# A nanobody against a bacterial EVE domain

An aspartate at the end of a short helix was the most conspicuous feature of this site, with an asparagine and two arginines of the starting nanobody gathered around it. The target was an EVE domain-containing protein from a Planctomycetota bacterium. All structures and all shifts in binding described here came from computation, not experiment.

Target sequence: MAEKNHWLFKQEPESFGWKHLVADGSTWWDGVENALACKHLQAIRPHDLIFLYHTGKEKAVVGEMRALSGPAVPPKALAGSKPTVEVAPIRLLPRPVSLAEIKADPLLAGWDLVRLPRLSVLPVSPEQWNRIWELANSNG

Starting nanobody: QVQLVESGGALVQPGGSLRLSCAASGFTISGNNMRWYRQAPGKEREWVAGMRGKTGSTSYEDSVKGRFTISRDDARNTVYLQMNSLKPEDTAVYYCNVKIDRTYWGQGTQVTVSS

Predicted complex (target, then binder):
Amino acid sequence: MAEKNHWLFKQEPESFGWKHLVADGSTWWDGVENALACKHLQAIRPHDLIFLYHTGKEKAVVGEMRALSGPAVPPKALAGSKPTVEVAPIRLLPRPVSLAEIKADPLLAGWDLVRLPRLSVLPVSPEQWNRIWELANSNG
Amino acid sequence: QVQLVESGGALVQPGGSLRLSCAASGFTISGNNMRWYRQAPGKEREWVAGMRGKTGSTSYEDSVKGRFTISRDDARNTVYLQMNSLKPEDTAVYYCNVKIDRTYWGQGTQVTVSS
């Protein structure tokens, strides 16, 4: 059975990225509209690990976050709001791992990050997770 | 309904000071993380300062540290940005926002720093 305990979230960093998440301490993850991304979001459990991927000019995995909750409606959310997850930052990667590196890597080329560029919440396999950390600990 | 209304933007000379206000309605600012952003013409919107709702802890973009101060008045449900030692590169439309179930933005207030 494939394990899906690890995830990746995409975010445009100018409006909200790693530094803003650290400044806030935690956040309820918003802006997820795509049906598949919403389905992935609903599968997250407390303590799952999540890469933060900065879109835009950066186009890189930059840091690691932790799920503080499973799917839940944020306190005082408007009626009819969809469940989401609360996340907190753990640490930056030793260096960012770029989309270009990921596309060039044979172990990562089949990953939904590469194949589904518009998908903003996606699973990361144990092999993919480990490979990103290997790249982050090496000189690109 | 959640609303944020910024005010206090003006034309000011370099070295001057301004205080911006962000009046909130439809939620209480205590307990919610409040933030200021700015957007210069032709540039992407950038974060300037934030305040954690529960603790009141503040954080600032490096270029404004020591010059800008975020604060709040819970009785008036208003967040402030005190801007001192203003520079031409501070020229921008300033926005406040809050993330609750989604991100809510104000309309912005124009700050122009020019001699």

Numbering runs sequentially along each chain, with no antibody scheme applied. The aspartate was the target's Asp24, met by the nanobody's Asn33 and Arg35 from CDR1 and Arg52 from CDR2. Framework residues lay along the same helix and the loop before it, while CDR3 reached the target's Asp30 and the loop from Pro74 to Lys82. Each mutant was made from the running best and compared with it.

## 1. R102Q

R102Q was predicted to impair binding. Arg102, in CDR3, had only grazed the target's Asp30, and the mutant could not be placed reliably. Losing a positive charge near that carboxylate may have mattered, but so faint a contact explained little. The starting design remained the running best.

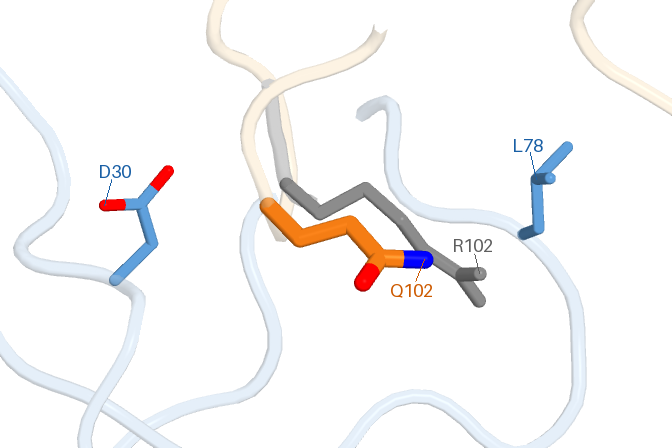
R102Q near the target's Asp30 and Leu78, with the old side chain gray, the new one orange and target residues blue. Each close-up shows one of several predicted models, with close polar atoms joined by dashes; the discussion ignores those that don't recur across predictions.

## 2. Y104L

Y104L was predicted to improve binding and became the running best. Tyr104 of CDR3 had brushed the target's Leu78, whereas the leucine made no lasting contact. The gains lay elsewhere: the nanobody's Ile100 settled against Leu78, its Arg35 met the target's Phe16, and its Asn33 hydrogen-bonded to the backbone of the target's Ser26. Removing the ring perhaps let the loops seat better.

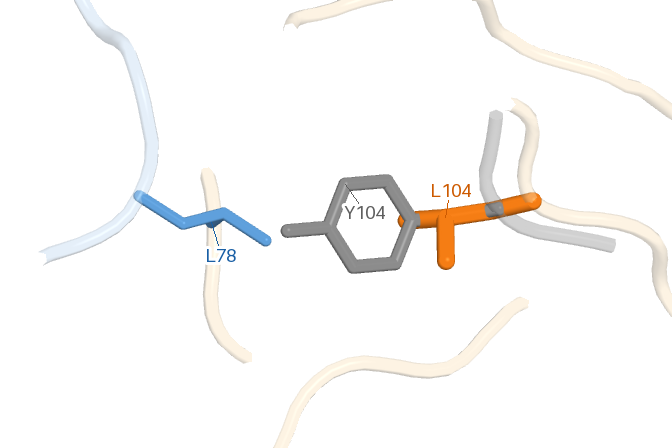
Y104L beside the target's Leu78.

## 3. D101Y

A large predicted impairment of binding followed D101Y. Asp101, in CDR3, had rested against the target's Ser81 and hydrogen-bonded to it, as a short carboxylate readily does with a hydroxyl. The mutant's position was uncertain, but tyrosine probably carried its polar group too far out to take over.

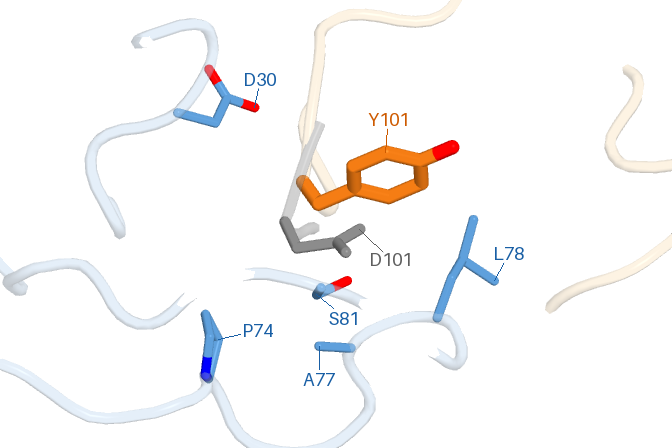
D101Y with the target's Asp30, Pro74, Ala77, Leu78 and Ser81.

## 4. R52F

R52F was predicted to impair binding severely. Arg52 had lain against the target's Asp24 and hydrogen-bonded to the backbone of Val22 and Ala23, where the helix end leaves carbonyls exposed. No dependable model of the mutant complex emerged. Phenylalanine has no donor to offer such groups, a likely reason for the loss.

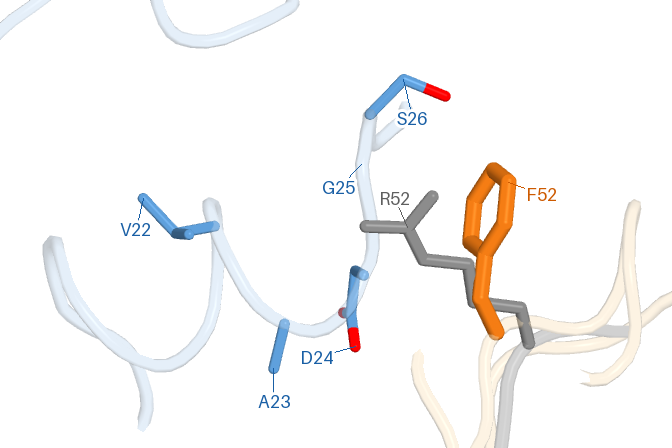
R52F beside the target's stretch from Val22 to Ser26.

## 5. D101L

With D101L, binding was predicted to be greatly impaired, and the nanobody found no well-defined position. Leucine is branched like aspartate and only a little larger, but cannot hydrogen-bond to the target's Ser81. Together with the tyrosine, this suggested that the position needed polarity as well as compactness.

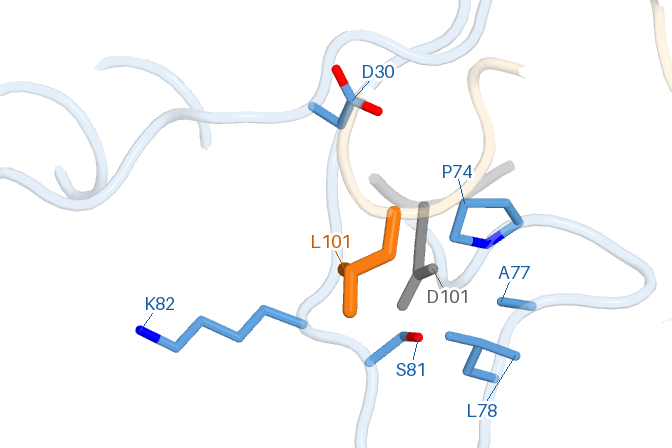
D101L among target residues including Asp30, Leu78, Ser81 and Lys82.

## 6. N33K

N33K was predicted to impair binding. Asn33 had sat against the target's Asp24, hydrogen-bonding to the backbone of both Asp24 and Ser26. Lysine still touched Asp24, kept the Ser26 backbone bond and added one to that serine's hydroxyl, but lost the Asp24 backbone bond and formed no salt bridge. The short amide apparently fitted this turn better.

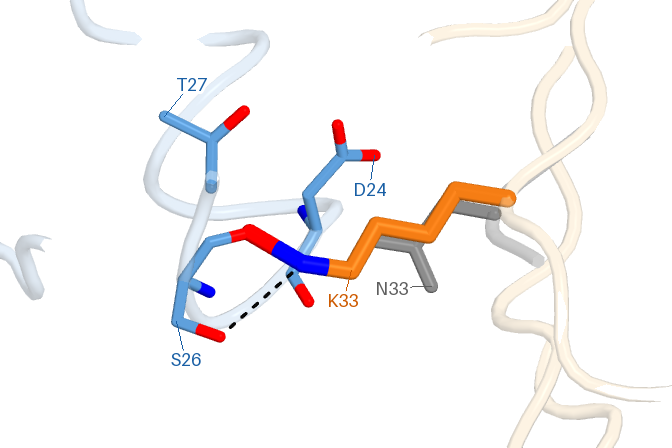
N33K with the target's Asp24, Ser26 and Thr27.

## 7. R52Q

The substitution R52Q was predicted to improve binding, and it joined Y104L in the running best. Glutamine kept the arginine's hydrogen bond to the backbone of the target's Ala23 and its contact with Asp24, but gave up the bond to Val22. The nanobody's Arg35 also left the target's Phe16, and its Glu44 lost a salt bridge to the target's Lys57.

These losses did not explain the gain. Possibly a neutral, shorter donor was cheaper to bury and immobilize, while still satisfying the helix end as phenylalanine could not.

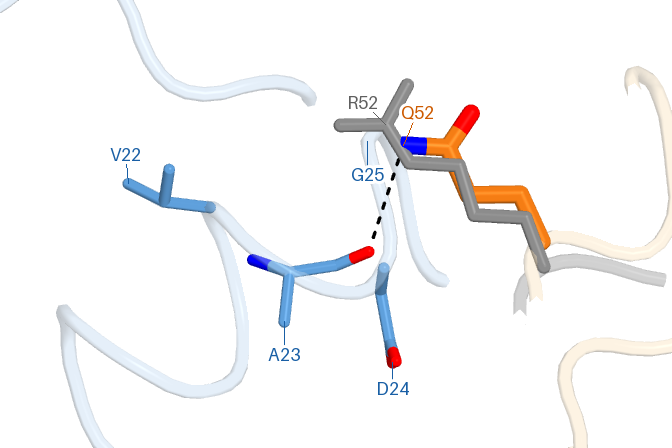
R52Q beside the target's Val22, Ala23, Asp24 and Gly25.

## 8. R102H

Binding was predicted to be impaired by R102H. Arg102 by now lay against the target's Leu78, whereas histidine only skimmed Leu78 and Asp30, probably for lack of reach. Elsewhere, the nanobody's Asn33 shifted its bond from the backbone to the side chain of the target's Asp24, its Asp101 left the target's Pro74, and its Arg35 regained the target's Phe16.

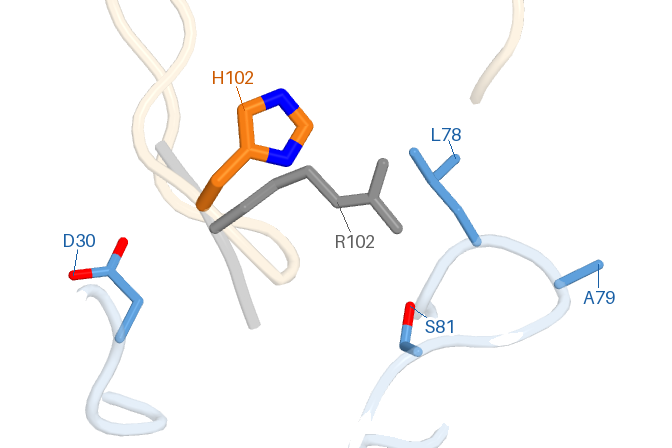
R102H with the target's Asp30, Leu78, Ala79 and Ser81.

## 9. I100W

I100W was predicted to improve binding greatly and was carried into the running best. Ile100, in CDR3, had touched the target's Ala77 and Leu78; tryptophan kept these and extended to Pro74 and Lys76. A broad indole suits a surface of proline ring, methyl groups and lysine methylenes, and burying more of it plausibly drove the gain.

The surroundings adjusted too. The nanobody's Lys99 gained hydrogen bonds to the target's Thr27 and Trp28 backbone, and its Ser59 met the target's Ala23. Bonds from the backbones of its Ser30 and Thr103, to the target's Lys76 and Asp30 respectively, were lost, as was the contact of its Asp101 with Pro74.

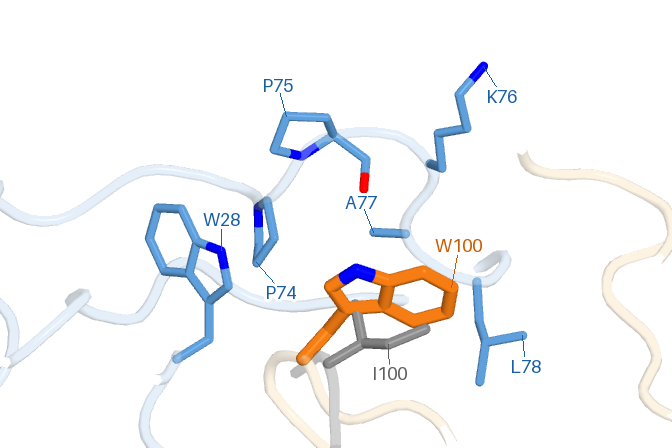
I100W with the target's Trp28 and the stretch from Pro74 to Leu78.

## 10. T103S

T103S brought a large predicted impairment of binding. Thr103 of CDR3 had hydrogen-bonded to the target's Asp30, and serine retains the necessary hydroxyl, yet the mutant could not be positioned with any certainty. The contacts did not account for this; threonine's branching may have held the hydroxyl or the loop in place.

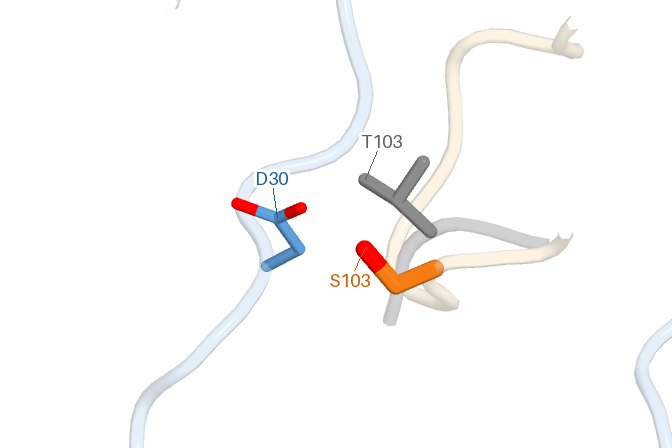
T103S near the target's Asp30, with the mutant laid onto the earlier design's pose.

## 11. W100R

W100R was predicted to impair binding heavily. Arginine hydrogen-bonded to the backbone of the target's Lys76 but gave up the indole's packing across Pro74, Lys76, Ala77 and Leu78. The nanobody's Ser59 lost the target's Ala23, its Lys99 lost Thr27, and its Asp101 lost a backbone bond to Gly31, although some older contacts returned. Isoleucine, tryptophan and arginine together suggested that nonpolar area counted here more than length.

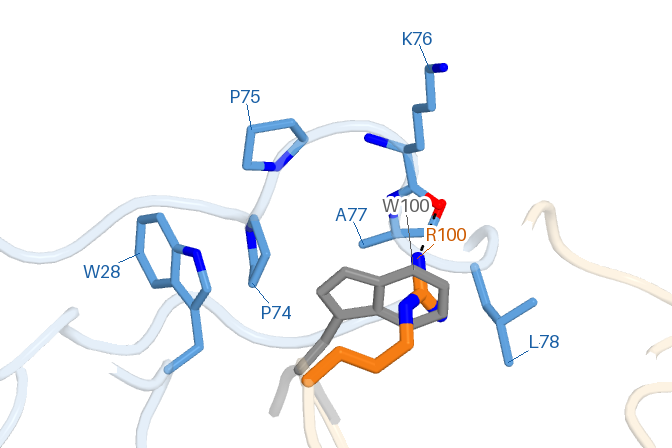
W100R with the target's Trp28 and the stretch from Pro74 to Leu78.

## 12. R102N

For R102N the prediction was sharply impaired binding, with no trustworthy placement of the nanobody. In the running best, Arg102 lay along the target's Leu78 and hydrogen-bonded to the Ala79 backbone. Asparagine was probably too short to do both. Like glutamine and histidine, it also lacked arginine's dependable positive charge, so length and charge could not be separated.

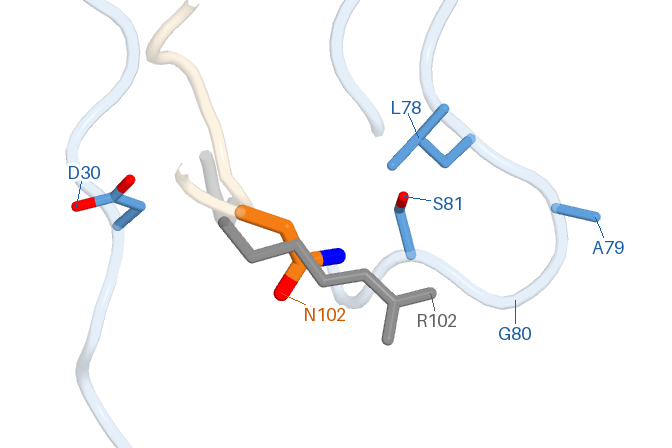
R102N with the target's Asp30 and the stretch from Leu78 to Ser81.

## 13. D101Y

D101Y, this time alongside Gln52 and Trp100, was predicted to impair binding greatly. Asp101 had been tucked against the target's Ser81, Lys82 and Thr84, hydrogen-bonding to Ser81 and the Lys82 backbone while its own backbone paired with Gly31. Tyrosine lost these bonds and lay against the target's Pro74, Ala77, Leu78 and Ser81. Among other shifts, the nanobody's Asn33, Ser59 and Lys99 lost contacts. New packing apparently could not replace a snug polar network.

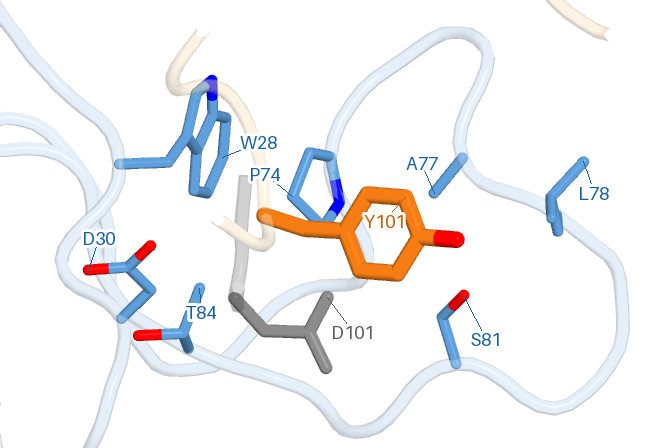
D101Y among target residues including Pro74, Ala77, Leu78, Ser81 and Thr84.

## 14. Q52Y

Q52Y was predicted to impair binding markedly and left the geometry of the complex in doubt. Gln52 had touched the target's Asp24 and bonded to the Ala23 backbone. Tyrosine has a donor, but at the tip of a rigid ring. With phenylalanine also disfavored, this helix end seemed to need a flexible polar side chain.

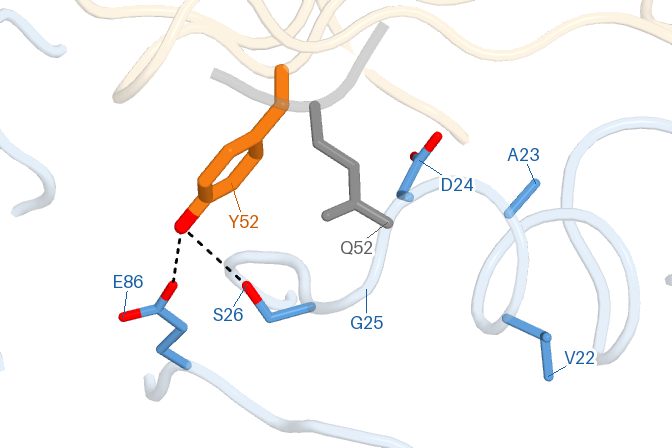
Q52Y with the target's Glu86 and the stretch from Val22 to Ser26.

## 15. R35Y

A severe impairment of binding was predicted for R35Y. Arg35 had formed a salt bridge with the target's Asp24, which neutral tyrosine cannot reproduce. No reliable arrangement was found for the mutant, so the lost charge was a likely cause, though the ring's shape may have contributed.

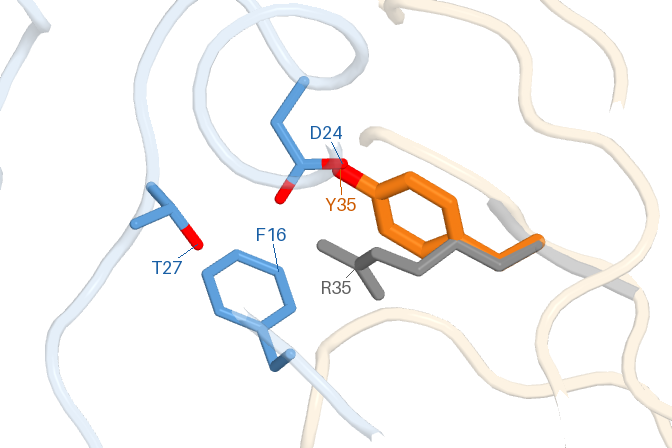
R35Y near the target's Phe16, Asp24 and Thr27, with the mutant laid onto the earlier design's pose.

## 16. N33Q

N33Q was predicted to impair binding greatly. Glutamine kept the bond to the backbone of the target's Ser26 but lost both the Asp24 backbone bond and the packing there. The nanobody's Ser59, Lys99 and Asp101 also lost contacts, with the target's Ala23, Thr27 and Lys82 respectively. As with lysine, extra length seemed to spoil the fit, here with the amide unchanged.

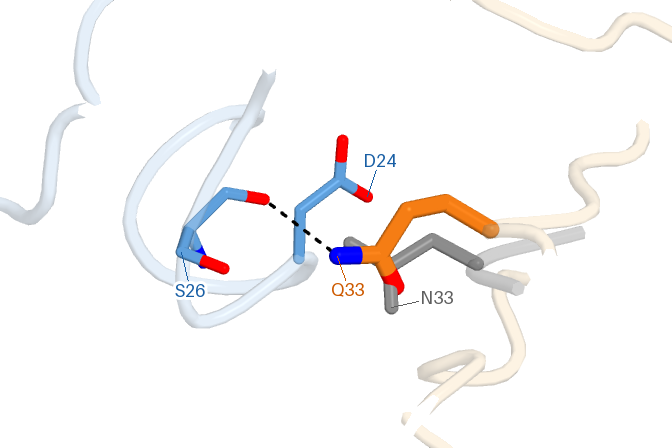
N33Q with the target's Asp24 and Ser26.

## 17. S59L

With S59L, the predicted impairment of binding was large. Both Ser59, in CDR2, and the leucine touched the target's Ala23, so the contacts left the result unexplained. The larger side chain may have crowded the helix.

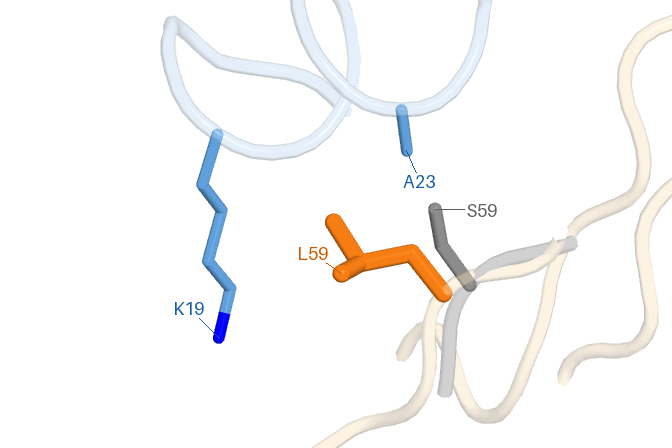
S59L beside the target's Lys19 and Ala23.

## The best design

The overall best carried R52Q/I100W/Y104L. It was predicted to bind far better than the starting nanobody, and its interface was modelled with confidence.

Final nanobody: QVQLVESGGALVQPGGSLRLSCAASGFTISGNNMRWYRQAPGKEREWVAGMQGKTGSTSYEDSVKGRFTISRDDARNTVYLQMNSLKPEDTAVYYCNVKWDRTLWGQGTQVTVSS

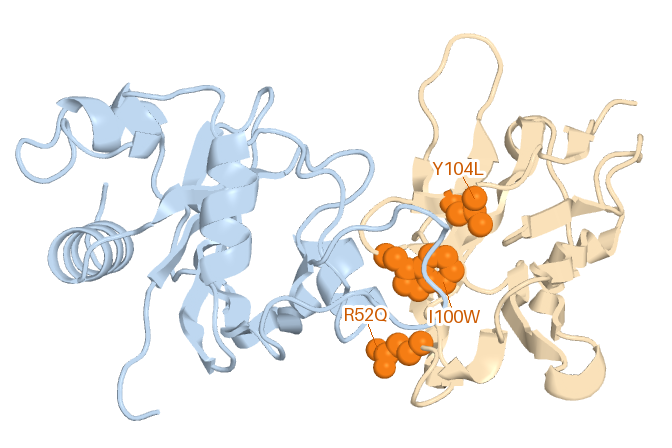
The whole final complex, with the target pale blue, the nanobody pale orange and side chains that differ from the start as orange spheres.

## What this target wants from a binder

Around the target's Asp24, the predictions favored precisely sized polar groups on the binder: Arg35 for the salt bridge, a short Asn33 for the backbone turn, and a flexible Gln52 for the helix end. A small Ser59 suited the neighboring Ala23.

On the target's Pro74 to Leu78 patch, they favored a broad aromatic side chain, the binder's Trp100, which gave the largest predicted gain. The rest of CDR3 was best served by a compact Asp101 at the target's Ser81 and Lys82, a long Arg102 along Leu78 and Ala79, and Thr103 at Asp30. Leucine was preferred to tyrosine at binder position 104, apparently indirectly.

Other modelled contacts were never tested by substitution. These included salt bridges from the binder's Lys99, Glu61 and Lys54 to the target's Asp30, Lys19 and Glu86, and framework contacts from its Tyr37 to Ser15 and its Trp47 to His20 and Ala23.

The predictions argued against aromatic rings at binder positions 35, 52 and 101, leucine at 59 or 101, longer side chains at 33, shorter ones at 102, serine at 103 and arginine at 100. Added bulk was favored only where the target offered a nonpolar surface to receive it.